Biochemist: What are we starting from?

Structural biologist: A 64-residue minibinder directed at a TolC family protein from Bacteroidales, possibly just one domain of it. None of these binders has been made or assayed, so every structure and binding effect is a prediction.

The target sequence is: MVCRGGRKVQLGSLWKNKHHIRQARAEHRQSWEALALAREGVENAVQANYTNLLTSYTEVKTQQKQVELANQNYSVVQNRYQNDLALLTDMVDASNMKLSAEMALVNARIGMLYNFYTLKYVTNTL

The starting binder is: SLPDELRKELIKQLKEIIKANGGTLSPEQAKQIKKFPREQLLKIGRQERRRRRRRRRRRRRRRQ

In silico complex, binder last:
């Protein structure tokens, strides 16, 4: 709508420019806020992966001690068996306990290795 | 790939366990060892495939 019939495009152009500028500023602010939220999400993921790695390192240390104790027990039982103070079933039991401890350590080590590569992967995608 | 590297390490450590136990294990012990690596590798493989799918979706979306 124009009073003089030839100015419609100019009037609409001024209105669109003002609204376009306001829209562009709002979209820039929205994009900046979305980037900040994405950065926060990545920082939280890195922190969670670091905590998992630390926990798995502690678990490996615990299982290493359990294997050491199982090896010490096996040696004691073996010595008793050689001196006729233990039965063959005692040797079998000690062997099974030693294997169980060794398997637990392997599980802890693989878990820690997985957590290590997961943290490395996440930090490389930042 | 990560599942392959974890599989190699798991196999290596299981071989060391067998050697440390005199090179032979009872049938029940062998069954326990055999079952353990498969379960862990399946779990890791699922997580790796999920991660790769999300990365591929992001790359395709960018190029469109």
């Amino acid at each position: 709508m124009v009073c003089r019939g030839g100015r419609k495009v100019q009037l609409g152009s001024l209105w669109k420019n003002k609204h376009h500028i306001r829209q562009a500023r709002a979209e820039h602010r929205q994009s900046w806020e979305a980037l900040a939220l994405a950065r926060e999400g990545v920082e939280n993921a890195v922190q969670a992966n670091y905590t998992n790695l630390l926990t798995s390192y502690t678990e490996v240390k615990t299982q290493q001690k359990q294997v050491e104790l199982a090896n010490q027990n096996y040696s004691v039982v073996q010595n008793r068996y050689q001196n006729d103070l233990a039965l063959l079933t005692d040797m079998v039991d000690a062997s099974n306990m030693k294997l169980s401890a060794e398997m637990a350590l392997v599980n802890a080590r693989i878990g820690m290795l997985y957590n290590f590569y997961t943290l490395k992967y996440v930090t490389n995608t930042l | 790939s990560l599942p392959d590297e974890l599989r190699k390490e798991l196999i290596k450590q299981l071989k060391e366990i067998i050697k440390a136990n005199g090179g032979t294990l009872s049938p029940e012990q062998a069954k326990q060892i055999k079952k353990f690596p498969r379960e862990q590798l399946l779990k890791i493989g699922r997580q790796e495939r999920r991660r790769r799918r999300r990365r591929r979706r992001r790359r395709r979306r960018r190029r469109q």

Biochemist: How does it sit?

Structural biologist: Two binder helices lie against a helical stretch of the target. The first runs from Leu2, beside target Tyr114 and Tyr117, to Asn21, which hydrogen-bonds to target Glu102. The second runs back, from Gln29 at target Asn96 and Leu99 to Arg55 at target Tyr121. Between them they cover the target's hydrophobic Met103, Val106 and Ile110. Every residue I number above 90 belongs to the target, and the rest to the binder.

Biochemist: The first round puts tyrosine in place of Ile17, which touches Glu102, Met103 and Val106, and leucine in place of Phe36, which touches Met103, Val106 and Asn107. Would the complex be more or less stable?

Structural biologist: Less stable, by prediction, and the variant has no reliable binding position. Both mutations reshape the cover over the same hydrophobic patch, but this round cannot separate their effects.

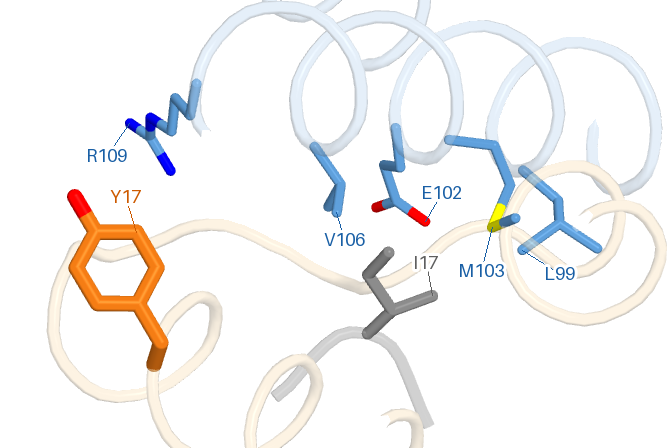
Tyrosine in place of Ile17, overlaid on the parent pose near Glu102, Met103 and Val106, with the old side chain gray, the new one orange and target residues blue. Throughout, dashed lines are the polar contacts of just the one model drawn; the description keeps to bonds found in a majority of the models.

Biochemist: Would leucine in place of Phe36 alone, at that same second-helix contact, leave the binder binding any differently from the parent sequence?

Structural biologist: Yes, it is predicted to bind more weakly, with no dependable placement. Leucine is still hydrophobic, so the ring's size and flat face probably matter for spanning Met103 and Val106.

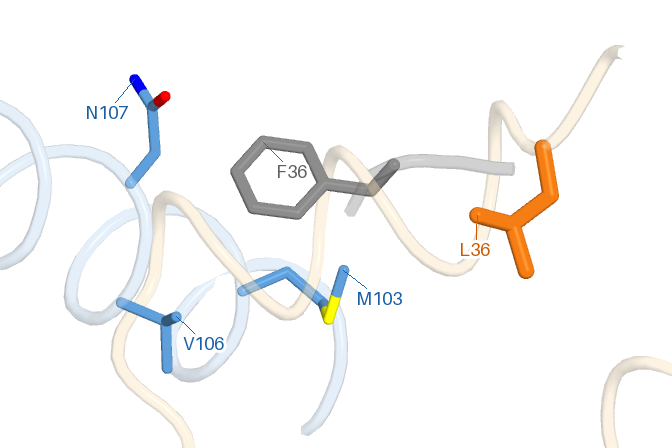
Leucine in place of Phe36, overlaid near Met103, Val106 and Asn107.

Biochemist: Gln13, in the first helix, rests against Val106. Is leucine in place of Gln13 likely to strengthen binding?

Structural biologist: No, the prediction is that it weakens it here, leaving the docking uncertain. Leucine would seem a natural neighbor for valine, so the contacts don't explain this.

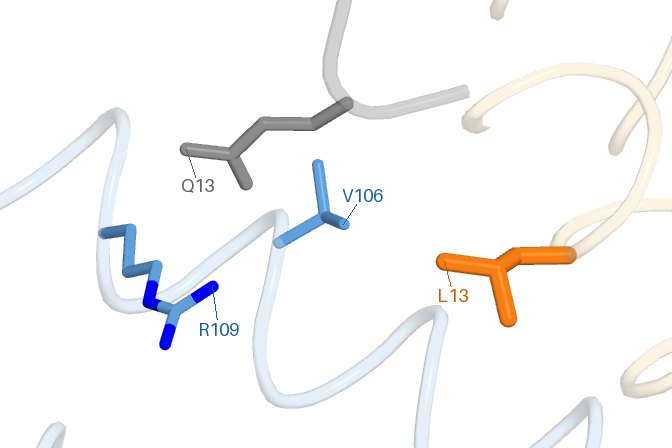
Leucine in place of Gln13, overlaid near Val106 and Arg109.

Biochemist: Take valine in place of Leu6, which touches Leu113 and Tyr114, with alanine in place of Ile17, over Glu102, Met103 and Val106. Beneficial, detrimental or neutral?

Structural biologist: Detrimental, as modelled, and no convincing complex emerges. Both side chains shrink, which may leave gaps along the first helix, though either could be responsible.

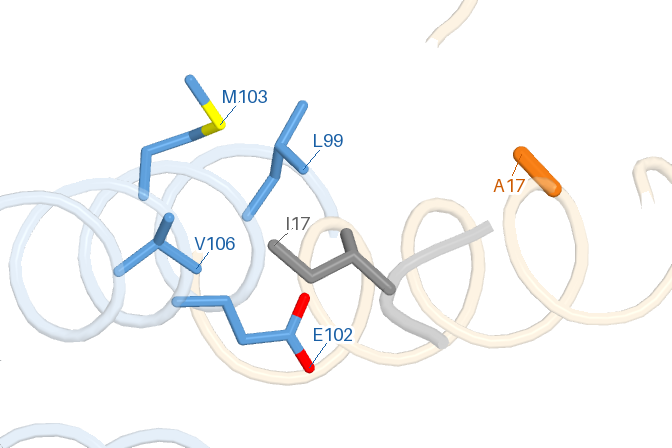
Alanine in place of Ile17, overlaid near Glu102, Met103 and Val106.

Biochemist: Leu10, also in the first helix, lies against Ile110. Will lysine in place of Leu10 let the binder engage the target more strongly?

Structural biologist: No, less strongly is the expectation, and its position becomes unclear. Burying a charge against isoleucine is costly, so this site probably needs a nonpolar side chain.

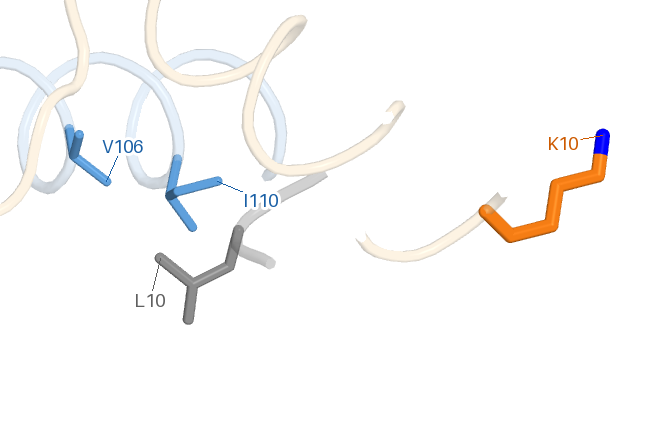
Lysine in place of Leu10, overlaid near Val106 and Ile110.

Biochemist: Next come lysine in place of Glu9, which touches Ile110 and Leu113, and arginine in place of Ile17, beside Glu102, Met103 and Val106. More or less stable?

Structural biologist: Less stable, in the prediction, without a trustworthy arrangement. Arginine could in principle pair with Glu102, but both mutations bring positive charge to largely hydrophobic surface, which may outweigh that.

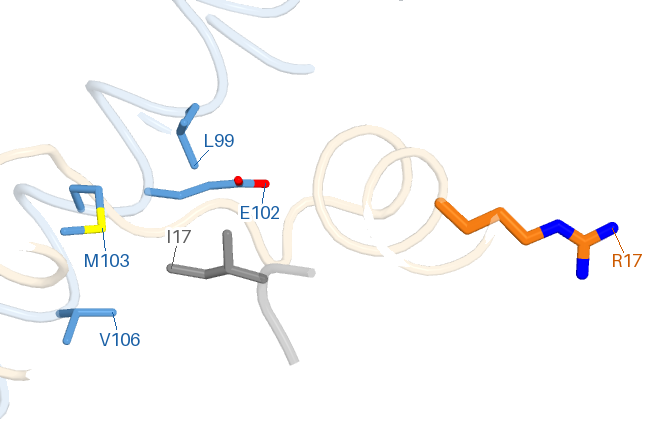
Arginine in place of Ile17, overlaid near Glu102, Met103 and Val106.

Biochemist: Gln32, in the second helix, only grazes Leu99 and Met103. Would arginine in place of Gln32 change binding?

Structural biologist: Yes, it is predicted to bind far more strongly, and this becomes the parent sequence. Arg32 lies across Leu99 and Met103 and hydrogen-bonds to Ser100. Its long chain probably supplies hydrophobic contact while its charged tip reaches a polar partner. Elsewhere, Glu5 gains contact with Tyr117.

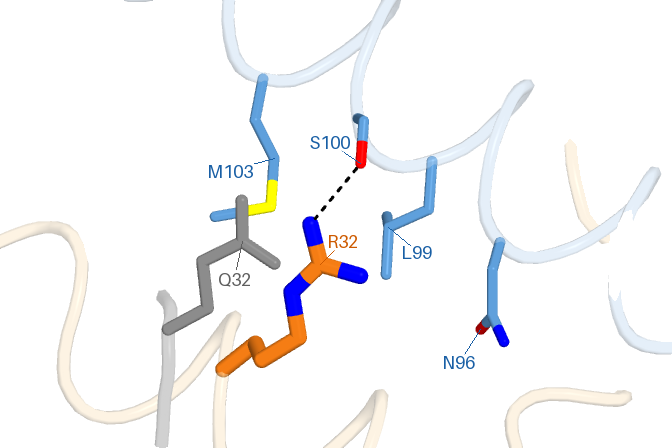
Arginine in place of Gln32, with Leu99, Ser100 and Met103.

Biochemist: Now we have isoleucine in place of Leu6, phenylalanine in place of Gln40 and arginine in place of Glu48. In this parent, Leu6 touches Leu113, Gln40 touches Asn107, and Glu48 hydrogen-bonds to Tyr114. Is that likely to strengthen binding?

Structural biologist: No, predicted binding falls sharply, and the binder cannot be placed with confidence. Altered branching, a ring facing polar Asn107 and the loss of a hydrogen-bond acceptor are all possible causes.

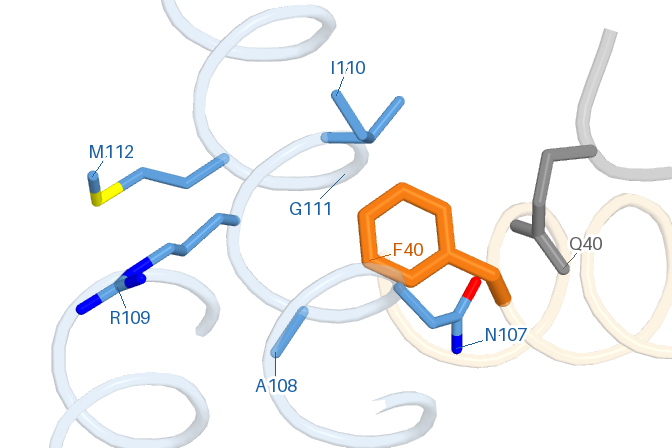
Phenylalanine in place of Gln40, overlaid near Asn107 and Ile110.

Biochemist: How would you label methionine in place of Ile17 with glutamine in place of Asn21? Ile17 still meets Glu102, Met103 and Val106, and Asn21 hydrogen-bonds to Glu102.

Structural biologist: Strongly detrimental, as computed, with the docking unresolved. Both mutations keep the general chemistry but add length and flexibility, so precise shape may matter here.

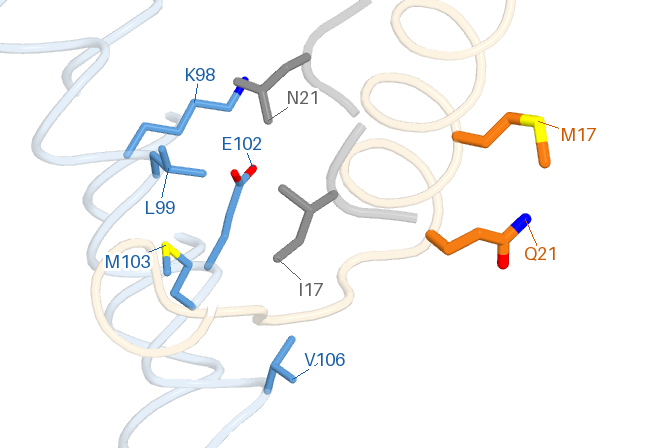
Methionine in place of Ile17 and glutamine in place of Asn21, overlaid near Glu102, Met103 and Val106.

Biochemist: Leu2 touches Tyr114 and Tyr117, and Ile44 meets Tyr114 from the second helix. Will alanine in place of Leu2 and tryptophan in place of Ile44 give stronger engagement?

Structural biologist: No, much weaker engagement is predicted, and no clear binding mode remains. Alanine may uncover the tyrosines, tryptophan may crowd Tyr114, or both.

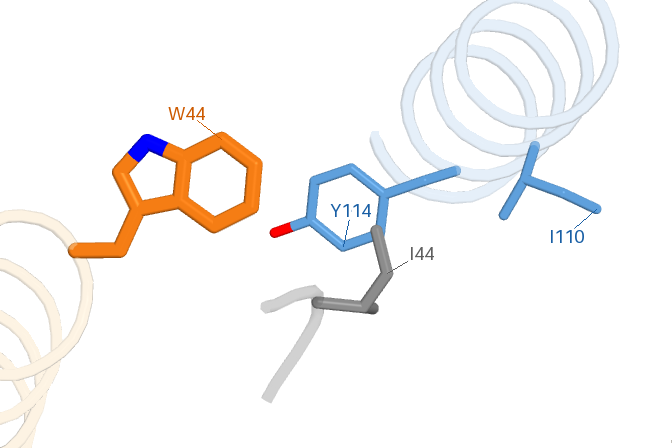
Tryptophan in place of Ile44, overlaid near Ile110 and Tyr114.

Biochemist: Farther along the second helix, Arg54 has no lasting target contact and Arg55 touches Tyr121. With leucine in place of Arg54 and glutamine in place of Arg55, is the complex more or less stable?

Structural biologist: More stable, by prediction, and both mutations enter the parent sequence. Neither new residue keeps a steady hold on the target, though Gln40 regains a hydrogen bond to Asn107. Less repulsion within this arginine-rich stretch might steady the helix, but the mutated residues' contacts offer no explanation.

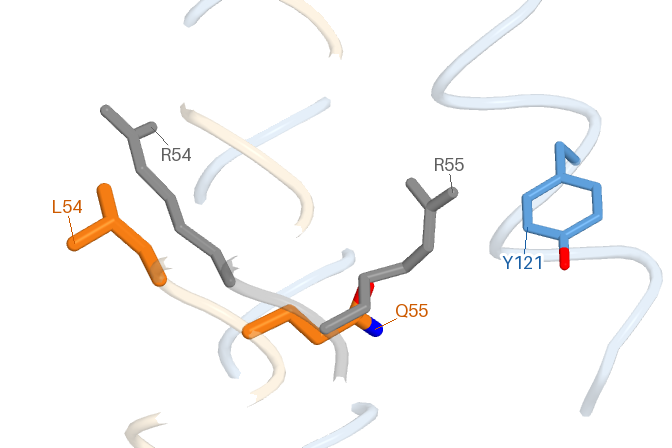
Leucine in place of Arg54 and glutamine in place of Arg55, with Tyr121.

Biochemist: Consider leucine in place of Gln13, histidine in place of Asn21 and glutamate in place of Arg50. Gln13 now touches Val106 and hydrogen-bonds to Arg109, Asn21 hydrogen-bonds to Glu102, and Arg50 has no regular partner on the target. Any difference in binding?

Structural biologist: Yes, it is expected to be far weaker, with no credible pose. Leucine cannot keep the hydrogen bond to Arg109, but with three mutations the cause stays open.

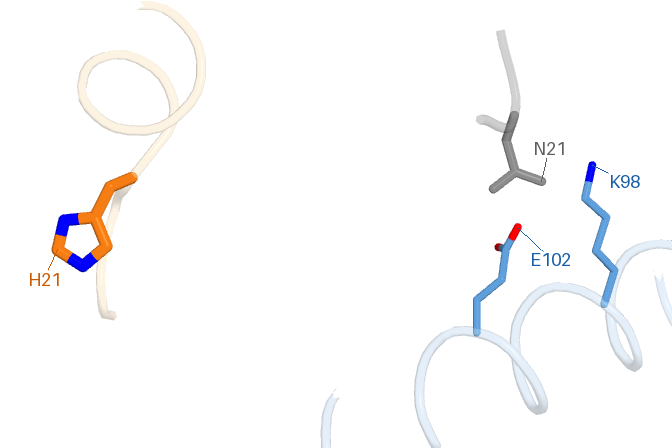
Histidine in place of Asn21, overlaid near Lys98 and Glu102.

Biochemist: Arg58, late in the second helix, makes no persistent target contact either. Is glutamine in place of Arg58 likely to strengthen binding?

Structural biologist: No, it is predicted to weaken it greatly, and the placement turns unreliable. Contacts don't account for that, and it shows that removing charge from this stretch is no general remedy.

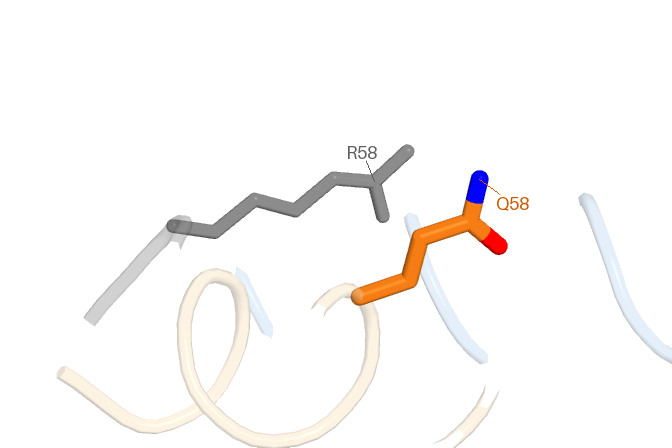
Glutamine in place of Arg58, overlaid, with no target residue close enough to draw.

Biochemist: Now take leucine in place of Gln13, serine in place of Ala20 and histidine in place of Asn21. Gln13 meets Val106 and Arg109, Ala20 just brushes Lys98 and Glu102, and Asn21 hydrogen-bonds to Glu102. Which label?

Structural biologist: Beneficial, as modelled, and all three join the parent sequence. Leu13 lies against Val106 and Arg109. Ser20 hydrogen-bonds to Lys98 and Glu102, with a backbone hydrogen bond to Lys98 too. His21 keeps the bond to Glu102 and adds contact with Lys98 and Leu99, while Gln40 loses its bond to Asn107.

A hydroxyl can both donate and accept, which plausibly suits that lysine and glutamate. Still, the earlier variant with Leu13 and His21 differed by both lacking Ser20 and carrying Glu50, so serine cannot take sole credit.

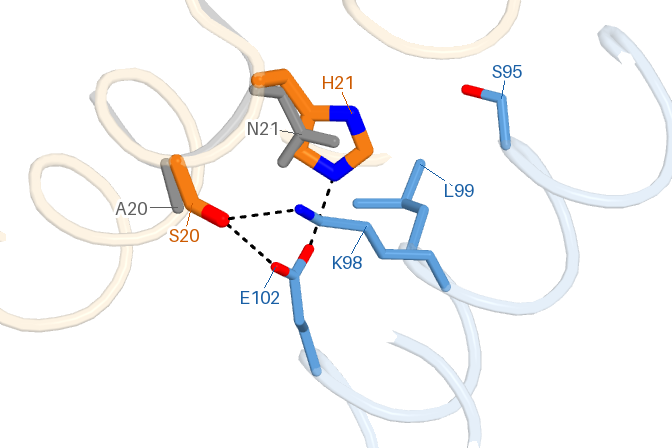
Serine in place of Ala20 and histidine in place of Asn21, with Lys98, Leu99 and Glu102.

Biochemist: What about isoleucine in place of Leu2, threonine in place of Ile17 and glutamine in place of Glu48? Leu2 touches both Tyr114 and Tyr117, Ile17 now touches only Glu102, and Glu48 rests against Tyr114 and hydrogen-bonds to it. Stronger engagement?

Structural biologist: No, far weaker by prediction, with the binding position in doubt. The mutations alter branching, add polarity and remove a charge, respectively, and any of these might loosen the fit.

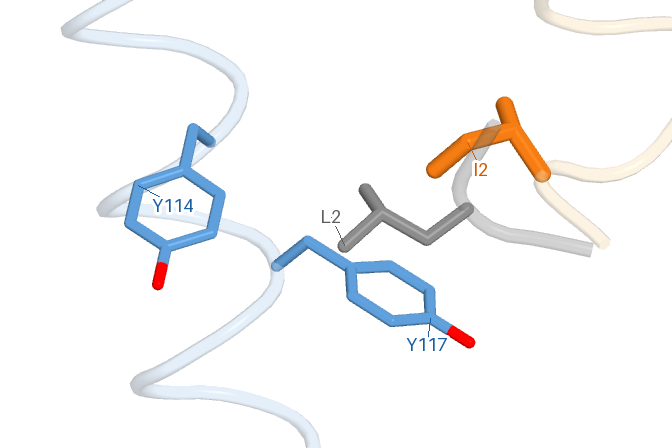
Isoleucine in place of Leu2, overlaid near Tyr114 and Tyr117.

Biochemist: In the second helix, Gln47 touches Tyr114, Glu48 hydrogen-bonds to it, and Arg51 touches Thr118. With arginine in place of Gln47, tyrosine in place of Glu48 and methionine in place of Arg51, more or less stable?

Structural biologist: Less stable, as computed. Arg47 keeps contact with Tyr114, and Met51 reaches Thr118 and Tyr121, but Tyr48 hardly meets Tyr114. The hydrogen bond there is gone, as is one from Lys43 to Asn107. Those losses probably outweigh the added contact.

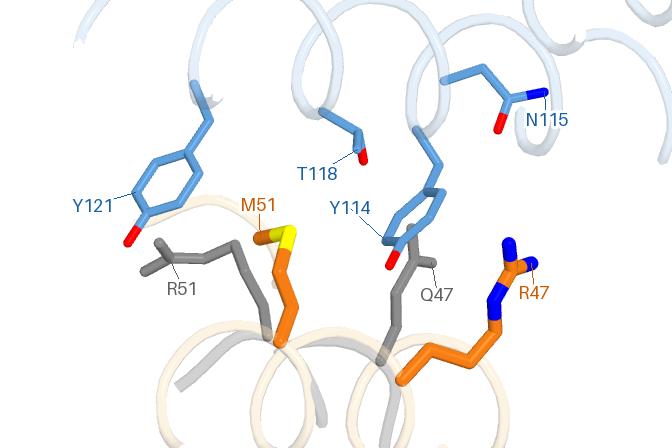
Arginine in place of Gln47 and methionine in place of Arg51, with the parent overlaid on the new pose near Tyr114, Thr118 and Tyr121.

Biochemist: Which design comes out best overall?

Structural biologist: The one carrying Leu13, Ser20, His21, Arg32, Leu54 and Gln55. It is predicted to bind far better than the start, with a confidently modelled interface.

Its sequence is: SLPDELRKELIKLLKEIIKSHGGTLSPEQAKRIKKFPREQLLKIGRQERRRRRLQRRRRRRRRQ

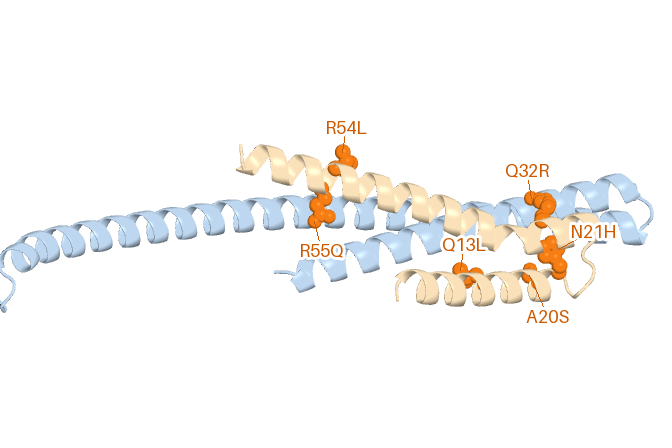
The whole final complex, with the target pale blue, the binder pale orange and side chains that differ from the start as orange spheres.

Biochemist: So what does this target want from a binder?

Structural biologist: The predictions favor a hydrophobic center with polar contacts around it. Leu10 covers Ile110, Phe36 spans Met103 and Val106, and Leu2, Leu6 and Ile44 meet the surface around Leu113 and Tyr114. Arg32, long and polar-tipped, is the clearest single gain. Ser20 and His21 supply hydrogen bonds at Lys98 and Glu102, and are favored as a set with Leu13. Gln29, Lys43 and Glu48 add hydrogen bonds along the second helix.

The predictions argue against charge at position 10 and a smaller side chain at 36. Every variant replacing Ile17 or Glu48 also fares worse, although always alongside other mutations. In the tail, they favor Leu54 with Gln55, but with Arg58 left in place despite its lack of steady contact.